Client: My target is a histidine kinase from Cellvibrionaceae, possibly just one domain of it: MTSSVDAETLTMLKDVMEDDFDTLITTYVDDVVARIPRLKAALGSQNFEDLRHCAHSLKGSSSNLGALPLADLCMQVETLAKEMCVEGVEPLLTQIETEFHQVKAQLEAF

My starting nanobody is: DVQLQASGGGSVQAGGSLRLSCVASQNRSPPVIMGWYRQVPGSQRERVALIFSFYLFYAGSVEGRFTISRDNAKNSIYLQMNNLKPEDSAVYYCRASWGRDYWGQGTQVTVSS

Folding the sequences together gives this model.
Amino acid sequence: MTSSVDAETLTMLKDVMEDDFDTLITTYVDDVVARIPRLKAALGSQNFEDLRHCAHSLKGSSSNLGALPLADLCMQVETLAKEMCVEGVEPLLTQIETEFHQVKAQLEAF
Amino acid sequence: DVQLQASGGGSVQAGGSLRLSCVASQNRSPPVIMGWYRQVPGSQRERVALIFSFYLFYAGSVEGRFTISRDNAKNSIYLQMNNLKPEDSAVYYCRASWGRDYWGQGTQVTVSS
């Protein structure tokens, strides 16, 4: 079974952040919810700079949280955006949504 | 092993400003969590400000007055403290975590009324 979020990373973050851990999780989840529509809009208008920036930011925060499959999907979007390539981006955004649902569920159950 | 050196403390009148700096002894990847804590004698150390990725977290008592920032090229984090109040007087400690916690030795901030 492949985990969407690394439990060891979450344990460390909870220990270090104490009372702020729940706020970190809420902040991250709200951030991803806001960024998915931005990624879709950037693709639709072929705004590759915004697509790249948004994907890069989401990759970084997901990686630090331990959501490594989601971070990898964001990296793939970032790479295509750097190349100004639209082909393959829409399926990746769908995969990001699906993976985020798994990430959110695992964060809430933690 | 990483050592953190905090500096920038001092004495200031209420309403004044100070900027704290914390320098890491080694050039590493950025820590996962970094921040500032403070402690007055006889009390527990309290969190003042934290950075996680792009997310900034502040204690309610300092929000709007203090700003945490980082400069990865200089292996440094900063705390800009504006509109200081006597209750901000404490020893301020920096913290950085790469899975293991590291603490600076602290720098004294004294705010007189």

Where does it sit?

Consultant: On a mostly helical surface. Target residues M12, L13, V16, M17, L24 and L65 offer hydrophobic side chains, alongside polar T23, T27, S61 and N64 and acidic E18, D19, D20 and D31. The binder meets this surface largely through CDR2, with I33 from CDR1 and R95 from CDR3, while framework R47 forms salt bridges to the target's E18 and D20. Numbering is sequential along each chain, not an antibody scheme. Every structure and binding effect here is computed, not measured.

Client: Take the starting design as the incumbent, the one to beat. What does F57Q do?

Consultant: It ranks far worse. In CDR2, F57 lies against the target's M17, T23 and L24, and with glutamine the model cannot place the binder reliably. A polar amide is probably a poor substitute for a ring on that greasy patch.

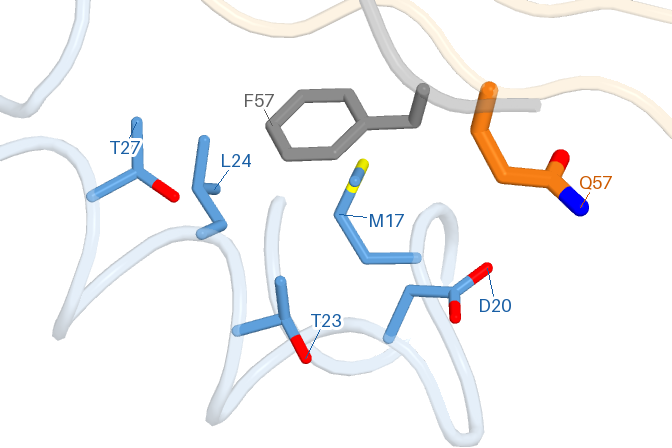
F57Q near target M17, T23 and L24, with the old side chain gray, the new one orange and target residues blue. Each close-up shows one of several predicted models, with close polar atoms joined by dashes; the description keeps to bonds found in a majority of the models.

Client: What about I33S, F52P and S53R together?

Consultant: That design is much less likely to bind, by the model, and its pose is uncertain. It gives up I33's contact with target L13 and V16 and F52's with L13, L24, N64 and L65, while putting a bulky arginine beside target S61. Any of these could be responsible.

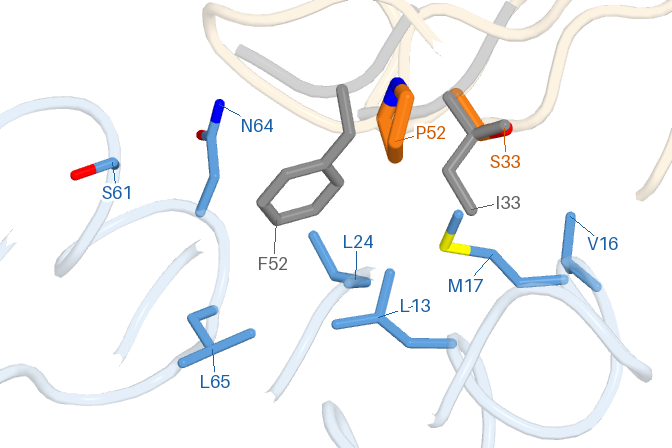
F52P and I33S, with the variant laid onto the earlier pose, near target L13, V16, L24 and L65.

Client: And S53A alone?

Consultant: It ranks about the same, so the incumbent stays. Alanine keeps serine's contact with target S61 and adds N64, which also gains a hydrogen bond from the backbone of binder V32. The serine hydroxyl seems dispensable in this design.

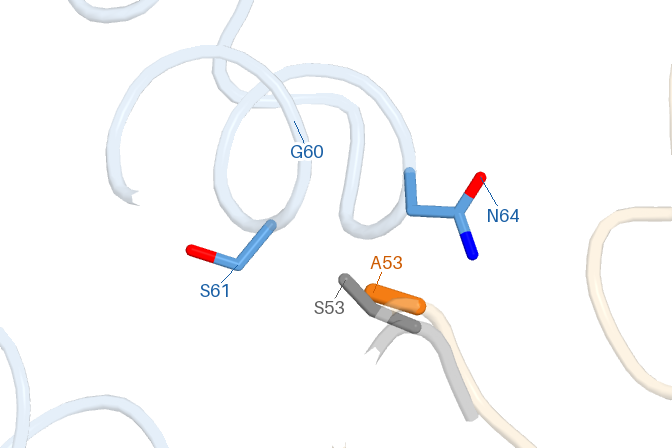
S53A beside target G60, S61 and N64.

Client: How does Y55F fare?

Consultant: It ranks better and becomes the incumbent. This CDR2 ring still meets target T27, Y28, D31 and S61, though it loses L24 and the hydrogen bond to D31. Binder F54 also reaches S61. Perhaps that hydrogen bond does not repay the cost of taking a hydroxyl out of water.

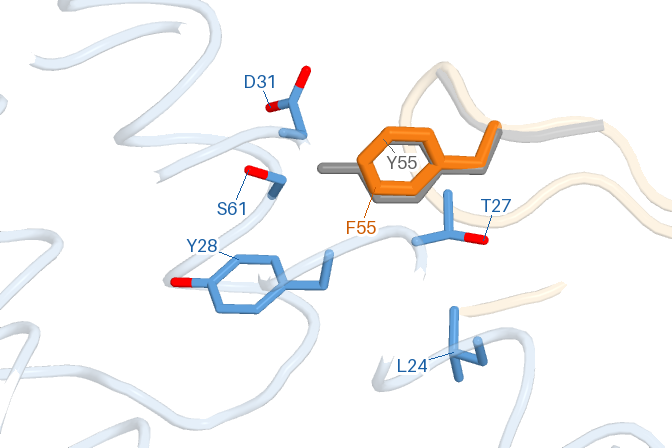
Y55F among target L24, T27, Y28, D31 and S61.

Client: Suppose we add I33N, F54L and S97T.

Consultant: Expect a much weaker binder, with no dependable pose. In the incumbent, I33 touches target V16 and M17, F54 meets D31, R35, S57 and S61, and S97 grazes M12 and V16. Asparagine against hydrophobic residues is a plausible culprit, but the mutations cannot be separated.

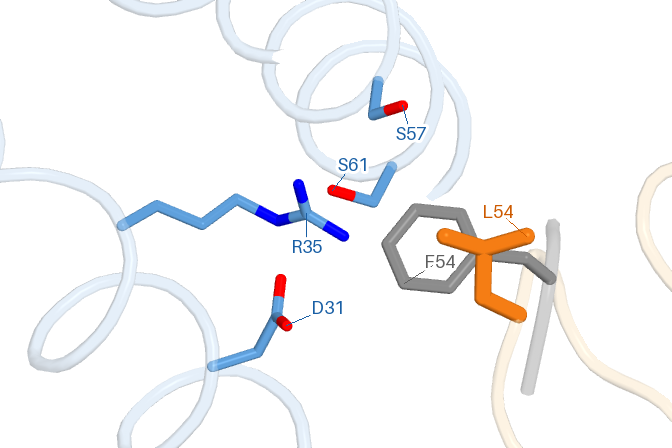
F54L near target D31, R35, S57 and S61.

Client: What happens with F55L?

Consultant: The ranking drops steeply. Yet leucine touches the same target residues, T27, Y28, D31 and S61, and binder S53 gains a hydrogen bond to the S61 backbone. The contacts don't explain the drop; a flat ring may simply fit better than a branched chain.

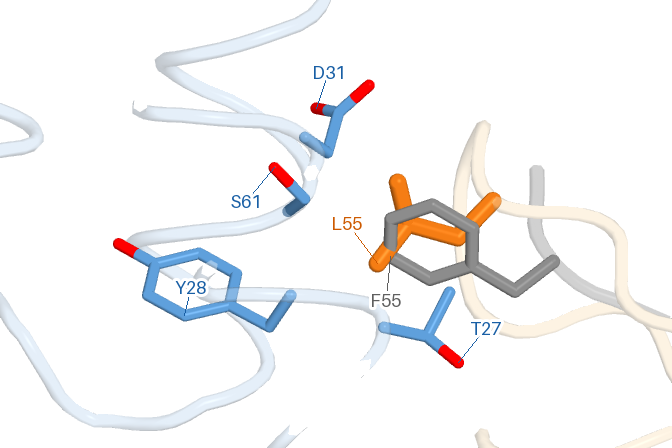
F55L beside target T27, Y28, D31 and S61.

Client: And S97I, in CDR3?

Consultant: The model rates it more likely to bind, and we carry it forward. Serine only brushes target M12 and V16, whereas isoleucine settles against both, plausibly covering more hydrophobic surface. Binder R47 gains a hydrogen bond to the target's M17 backbone and F57 reaches D20, although V32 loses M12 and F54 loses R35.

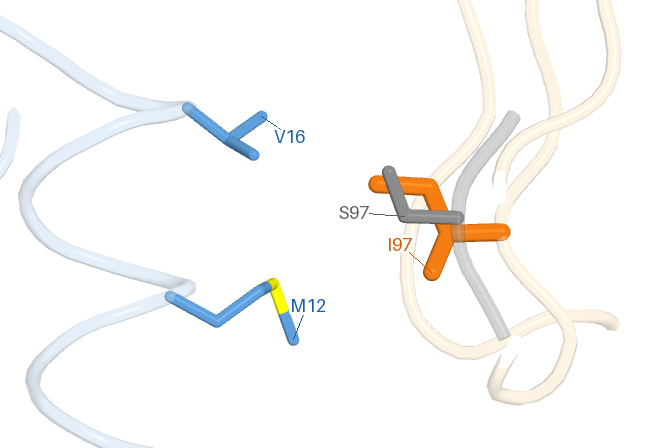
S97I next to target M12 and V16.

Client: How about V32I, M34S and F54G?

Consultant: Together they rank better, giving a new incumbent. In CDR1, the larger I32 keeps target N64 and adds M12. Position 34 has no lasting target contact either way. Glycine gives up F54's contacts with target D31, S57 and S61, so that ring is dispensable in this combination. Binder S53 gains a hydrogen bond to N64, while F55 loses Y28. No single mutation can take the credit.

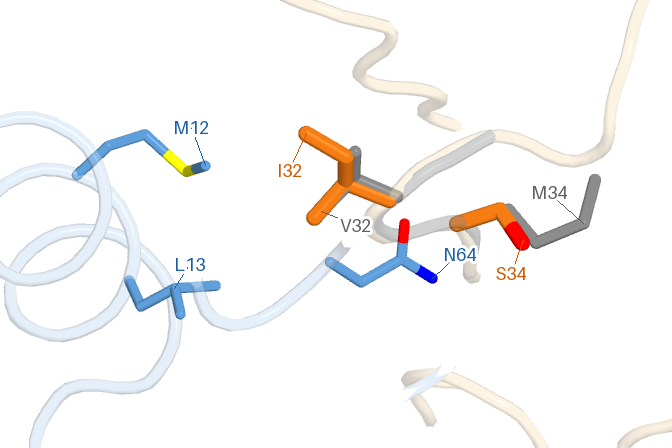
V32I and M34S, with target M12, L13 and N64.

Client: What does F52V give?

Consultant: A much weaker binder is predicted. F52, in CDR2, spans target L13, L24, N64 and L65, but valine reaches only M17 and L24. Binder I32 and S53 both lose their hold on N64, and new contacts from I33 and F55 do not compensate. Valine is probably too small for the space.

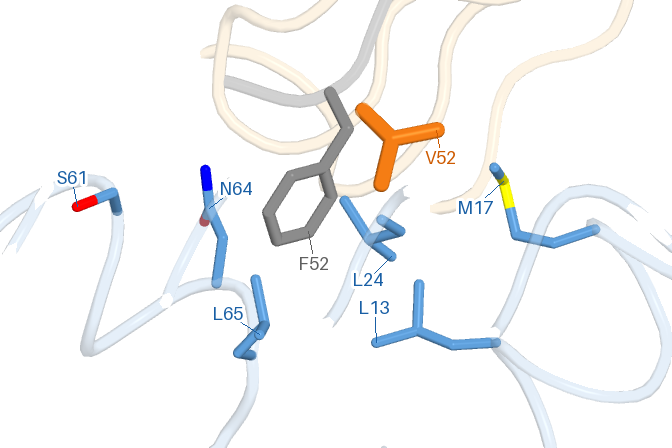
F52V amid target L13, M17, L24, N64 and L65.

Client: And F52Y?

Consultant: It also ranks far worse. Tyrosine keeps phenylalanine's partners and adds a hydrogen bond to the target's L65 backbone, but binder I32 and I97 lose M12, and I33 loses M17. Accommodating the hydroxyl may disturb the neighbouring contacts. With the valine result, this suggests a space closely matched to phenylalanine.

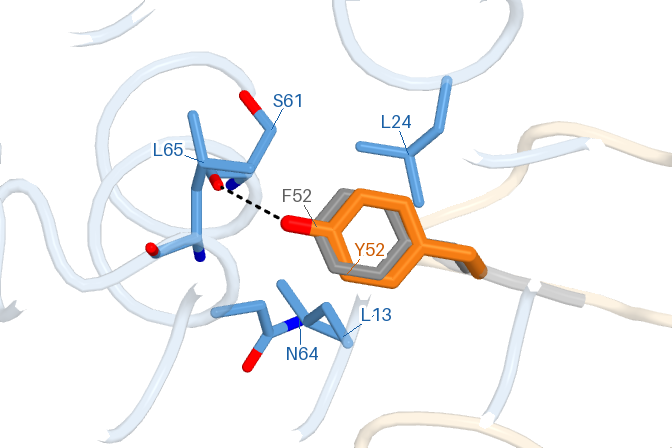
F52Y amid target L13, L24, N64 and L65.

Client: What about F57E?

Consultant: By the model, binding becomes much less likely. The ring's contacts with target M17, D20, T23 and L24 give way to a negative charge near D20, which should repel it. The pose shifts, binder R47 loses its bonds to E18 and the M17 backbone, and I32 leaves M12. Charge may be only part of it, since neutral glutamine also does badly here.

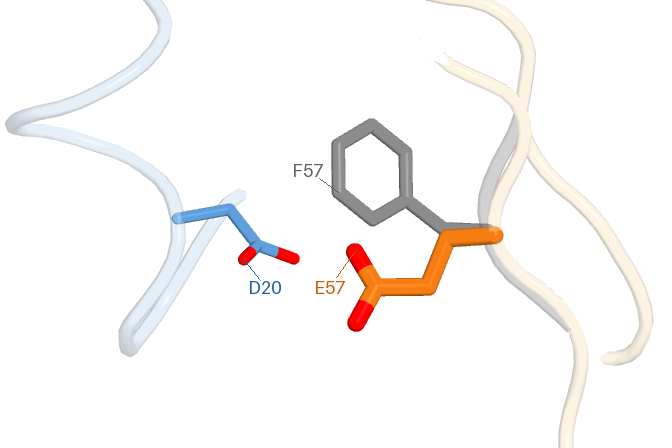
F57E near target D20, with the old binder laid onto the new pose.

Client: How does L56P do?

Consultant: It ranks better and takes over as incumbent. Neither residue makes a persistent target contact, and binder I97 even loses V16, so the contacts offer no explanation. Proline restricts the backbone and might steady CDR2 between F55 and F57, but that is conjecture.

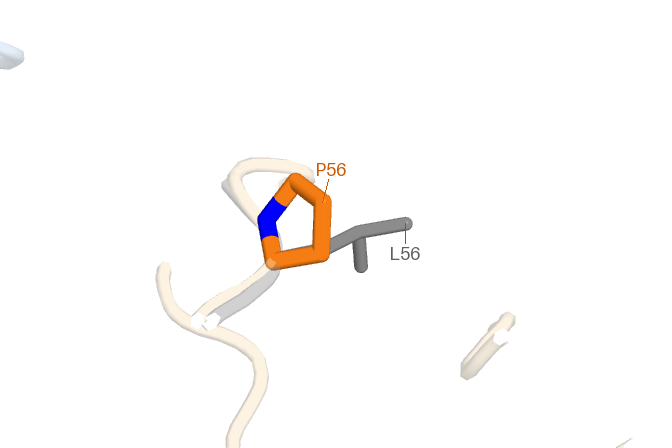
L56P, with no target residue close enough to be drawn.

Client: What if we combine S53T, Y58Q and I97L?

Consultant: That ranks well below the incumbent. T53 bonds to target N64 through its backbone but lacks serine's contact with S61. Q58 loses tyrosine's faint touch on D20, while L97 keeps M12. Binder F55 trades D31 for L24, Y28 and S61, I32 loses M12, and R47 loses its E18 salt bridge. The blame for this rearrangement cannot be assigned.

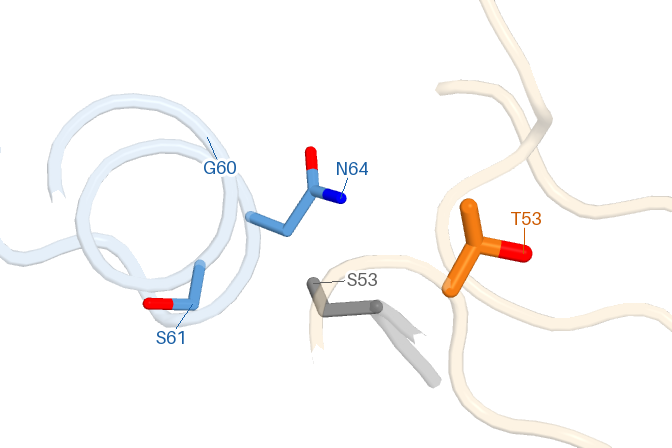
S53T beside target G60, S61 and N64.

Client: And F57M?

Consultant: It is expected to bind far more weakly. Methionine retains target M17 and L24 but misses T23. Binder I32 also loses M12, and R47 its hydrogen bond to the M17 backbone. Hydrophobicity alone seems insufficient, perhaps because a flexible chain cannot match a broad, rigid ring.

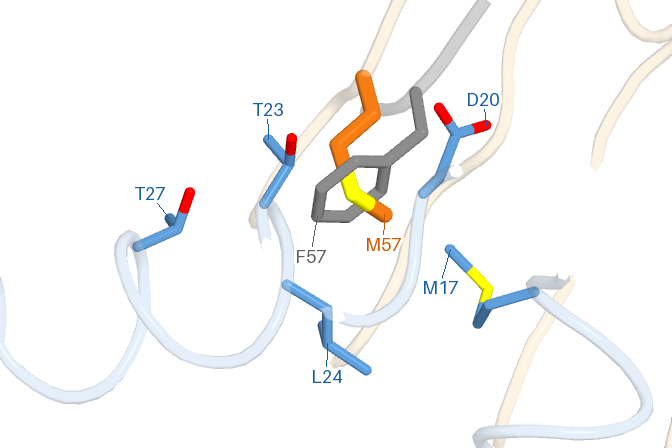
F57M near target M17, T23 and L24.

Client: What is the outcome for F55N?

Consultant: A far worse ranking. F55 rests against target T27 and D31, whereas asparagine holds on to nothing consistently. Binder F57 gains D20, but I33 loses M17, S53 loses S61 and R47 loses E18. As with leucine, the missing ring is a likely cause.

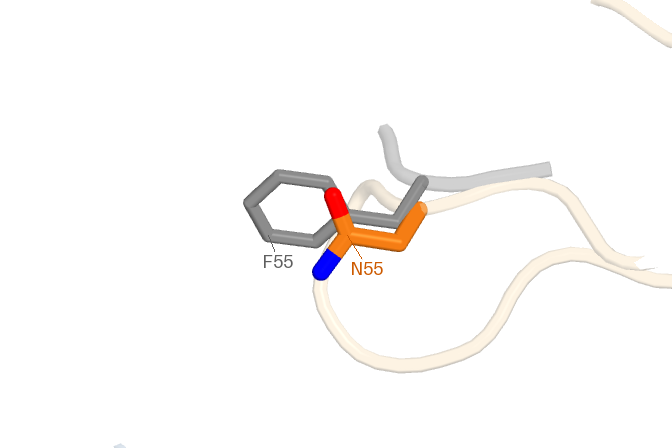
F55N, with the old binder laid onto the new pose and no target residue close enough to be drawn.

Client: How about P31S, L50Q and F55Q?

Consultant: The model finds that design much less likely to bind. S31 loses proline's light contact with target N64. Where L50 only skims target V16 and M17, Q50 hydrogen-bonds to the V16 backbone and leans on M17. Q55 loses D31 and scarcely reaches T27. Binder I97 regains V16 while I32 loses N64. The other results at 55 make F55Q a suspect, though it is not isolated.

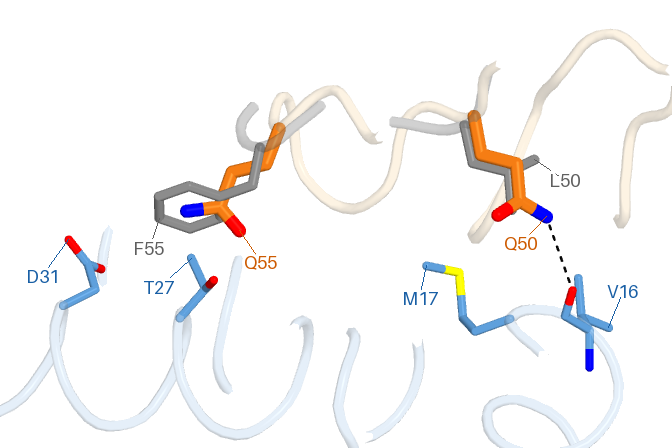
L50Q and F55Q, with target V16, M17, T27 and D31.

Client: And L50F, F52D and S53T?

Consultant: They rank far worse, and no trustworthy pose emerges. The incumbent has L50 grazing target V16 and M17, S53 engaging S61 and N64, and F52 among L13, L24 and L65. Putting aspartate's charge among those leucines is probably costly, but the other mutations may contribute.

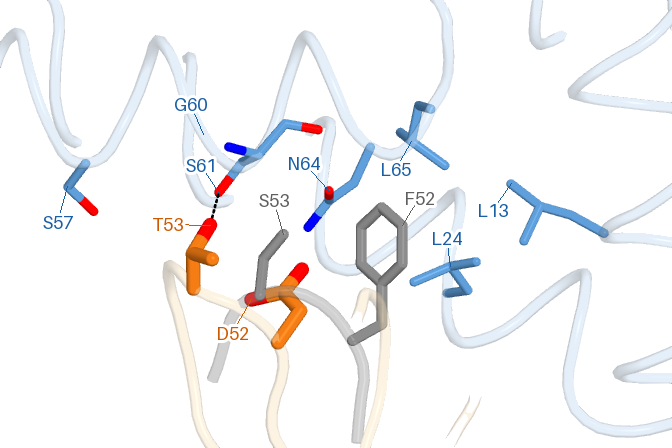
S53T and F52D near target L13, L24, S61, N64 and L65.

Client: What does F57L do?

Consultant: It is predicted to be a much weaker binder. Leucine keeps target M17 but loses T23 and L24, and new contacts from binder R95 and I97 to V16 do not make up for it. As with the other replacements at 57, the inference is that this patch needs the ring's breadth.

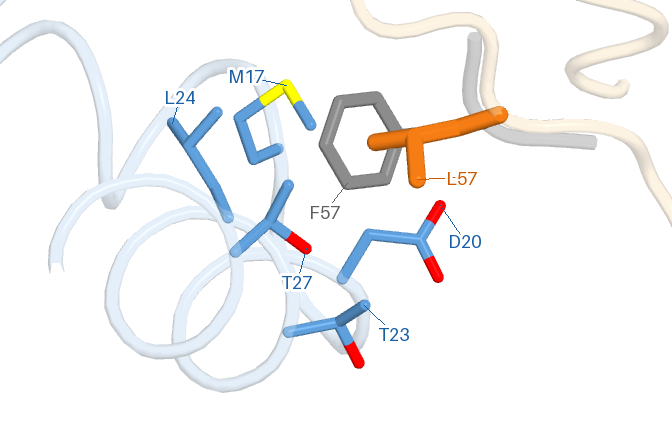
F57L near target M17, T23 and L24.

Client: Which design comes out best overall?

Consultant: The one carrying V32I, M34S, F54G, Y55F, L56P and S97I. It ranks far better than the start and has a confidently predicted interface, though whether it really binds is unknown.

Its sequence is: DVQLQASGGGSVQAGGSLRLSCVASQNRSPPIISGWYRQVPGSQRERVALIFSGFPFYAGSVEGRFTISRDNAKNSIYLQMNNLKPEDSAVYYCRAIWGRDYWGQGTQVTVSS

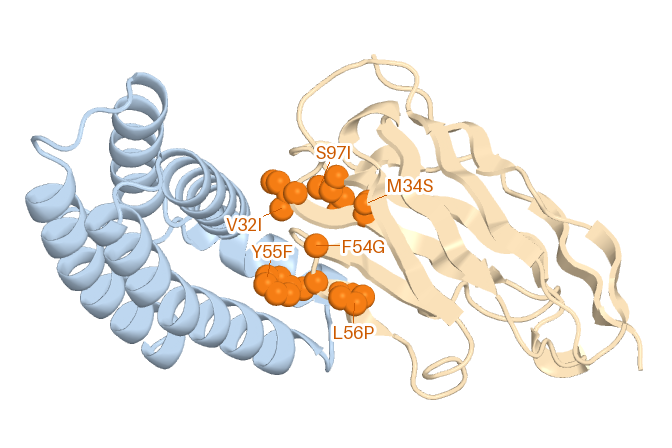
The final complex, with the target pale blue, the binder pale orange and side chains that differ from the start as orange spheres.

Client: So what does this target want from a binder?

Consultant: The predictions favor phenylalanine at three CDR2 positions: F52 against target L13, L24, N64 and L65, F55 against T27 and D31, and F57 against M17, T23 and L24.

Around them, they favor hydrophobic side chains toward the target's M12 to M17 stretch: I97 on M12, I32 on M12 and N64, and I33 on L13, V16 and M17. Of these, only I97 is supported by a mutation made alone. Binder R47 supplies positive charge for target E18 and D20, although no design tests its replacement. A small residue suits position 53, beside target S61 and N64. Proline is favored at 56 without touching the target, and S34 and G54 are acceptable in combination with I32.

The predictions argue against aliphatic or polar replacements for those rings, and against negative charge near target D20. Avoid judging a mutation by its hydrogen bonds alone: at both 52 and 55, tyrosine makes one that phenylalanine cannot, yet phenylalanine ranks better.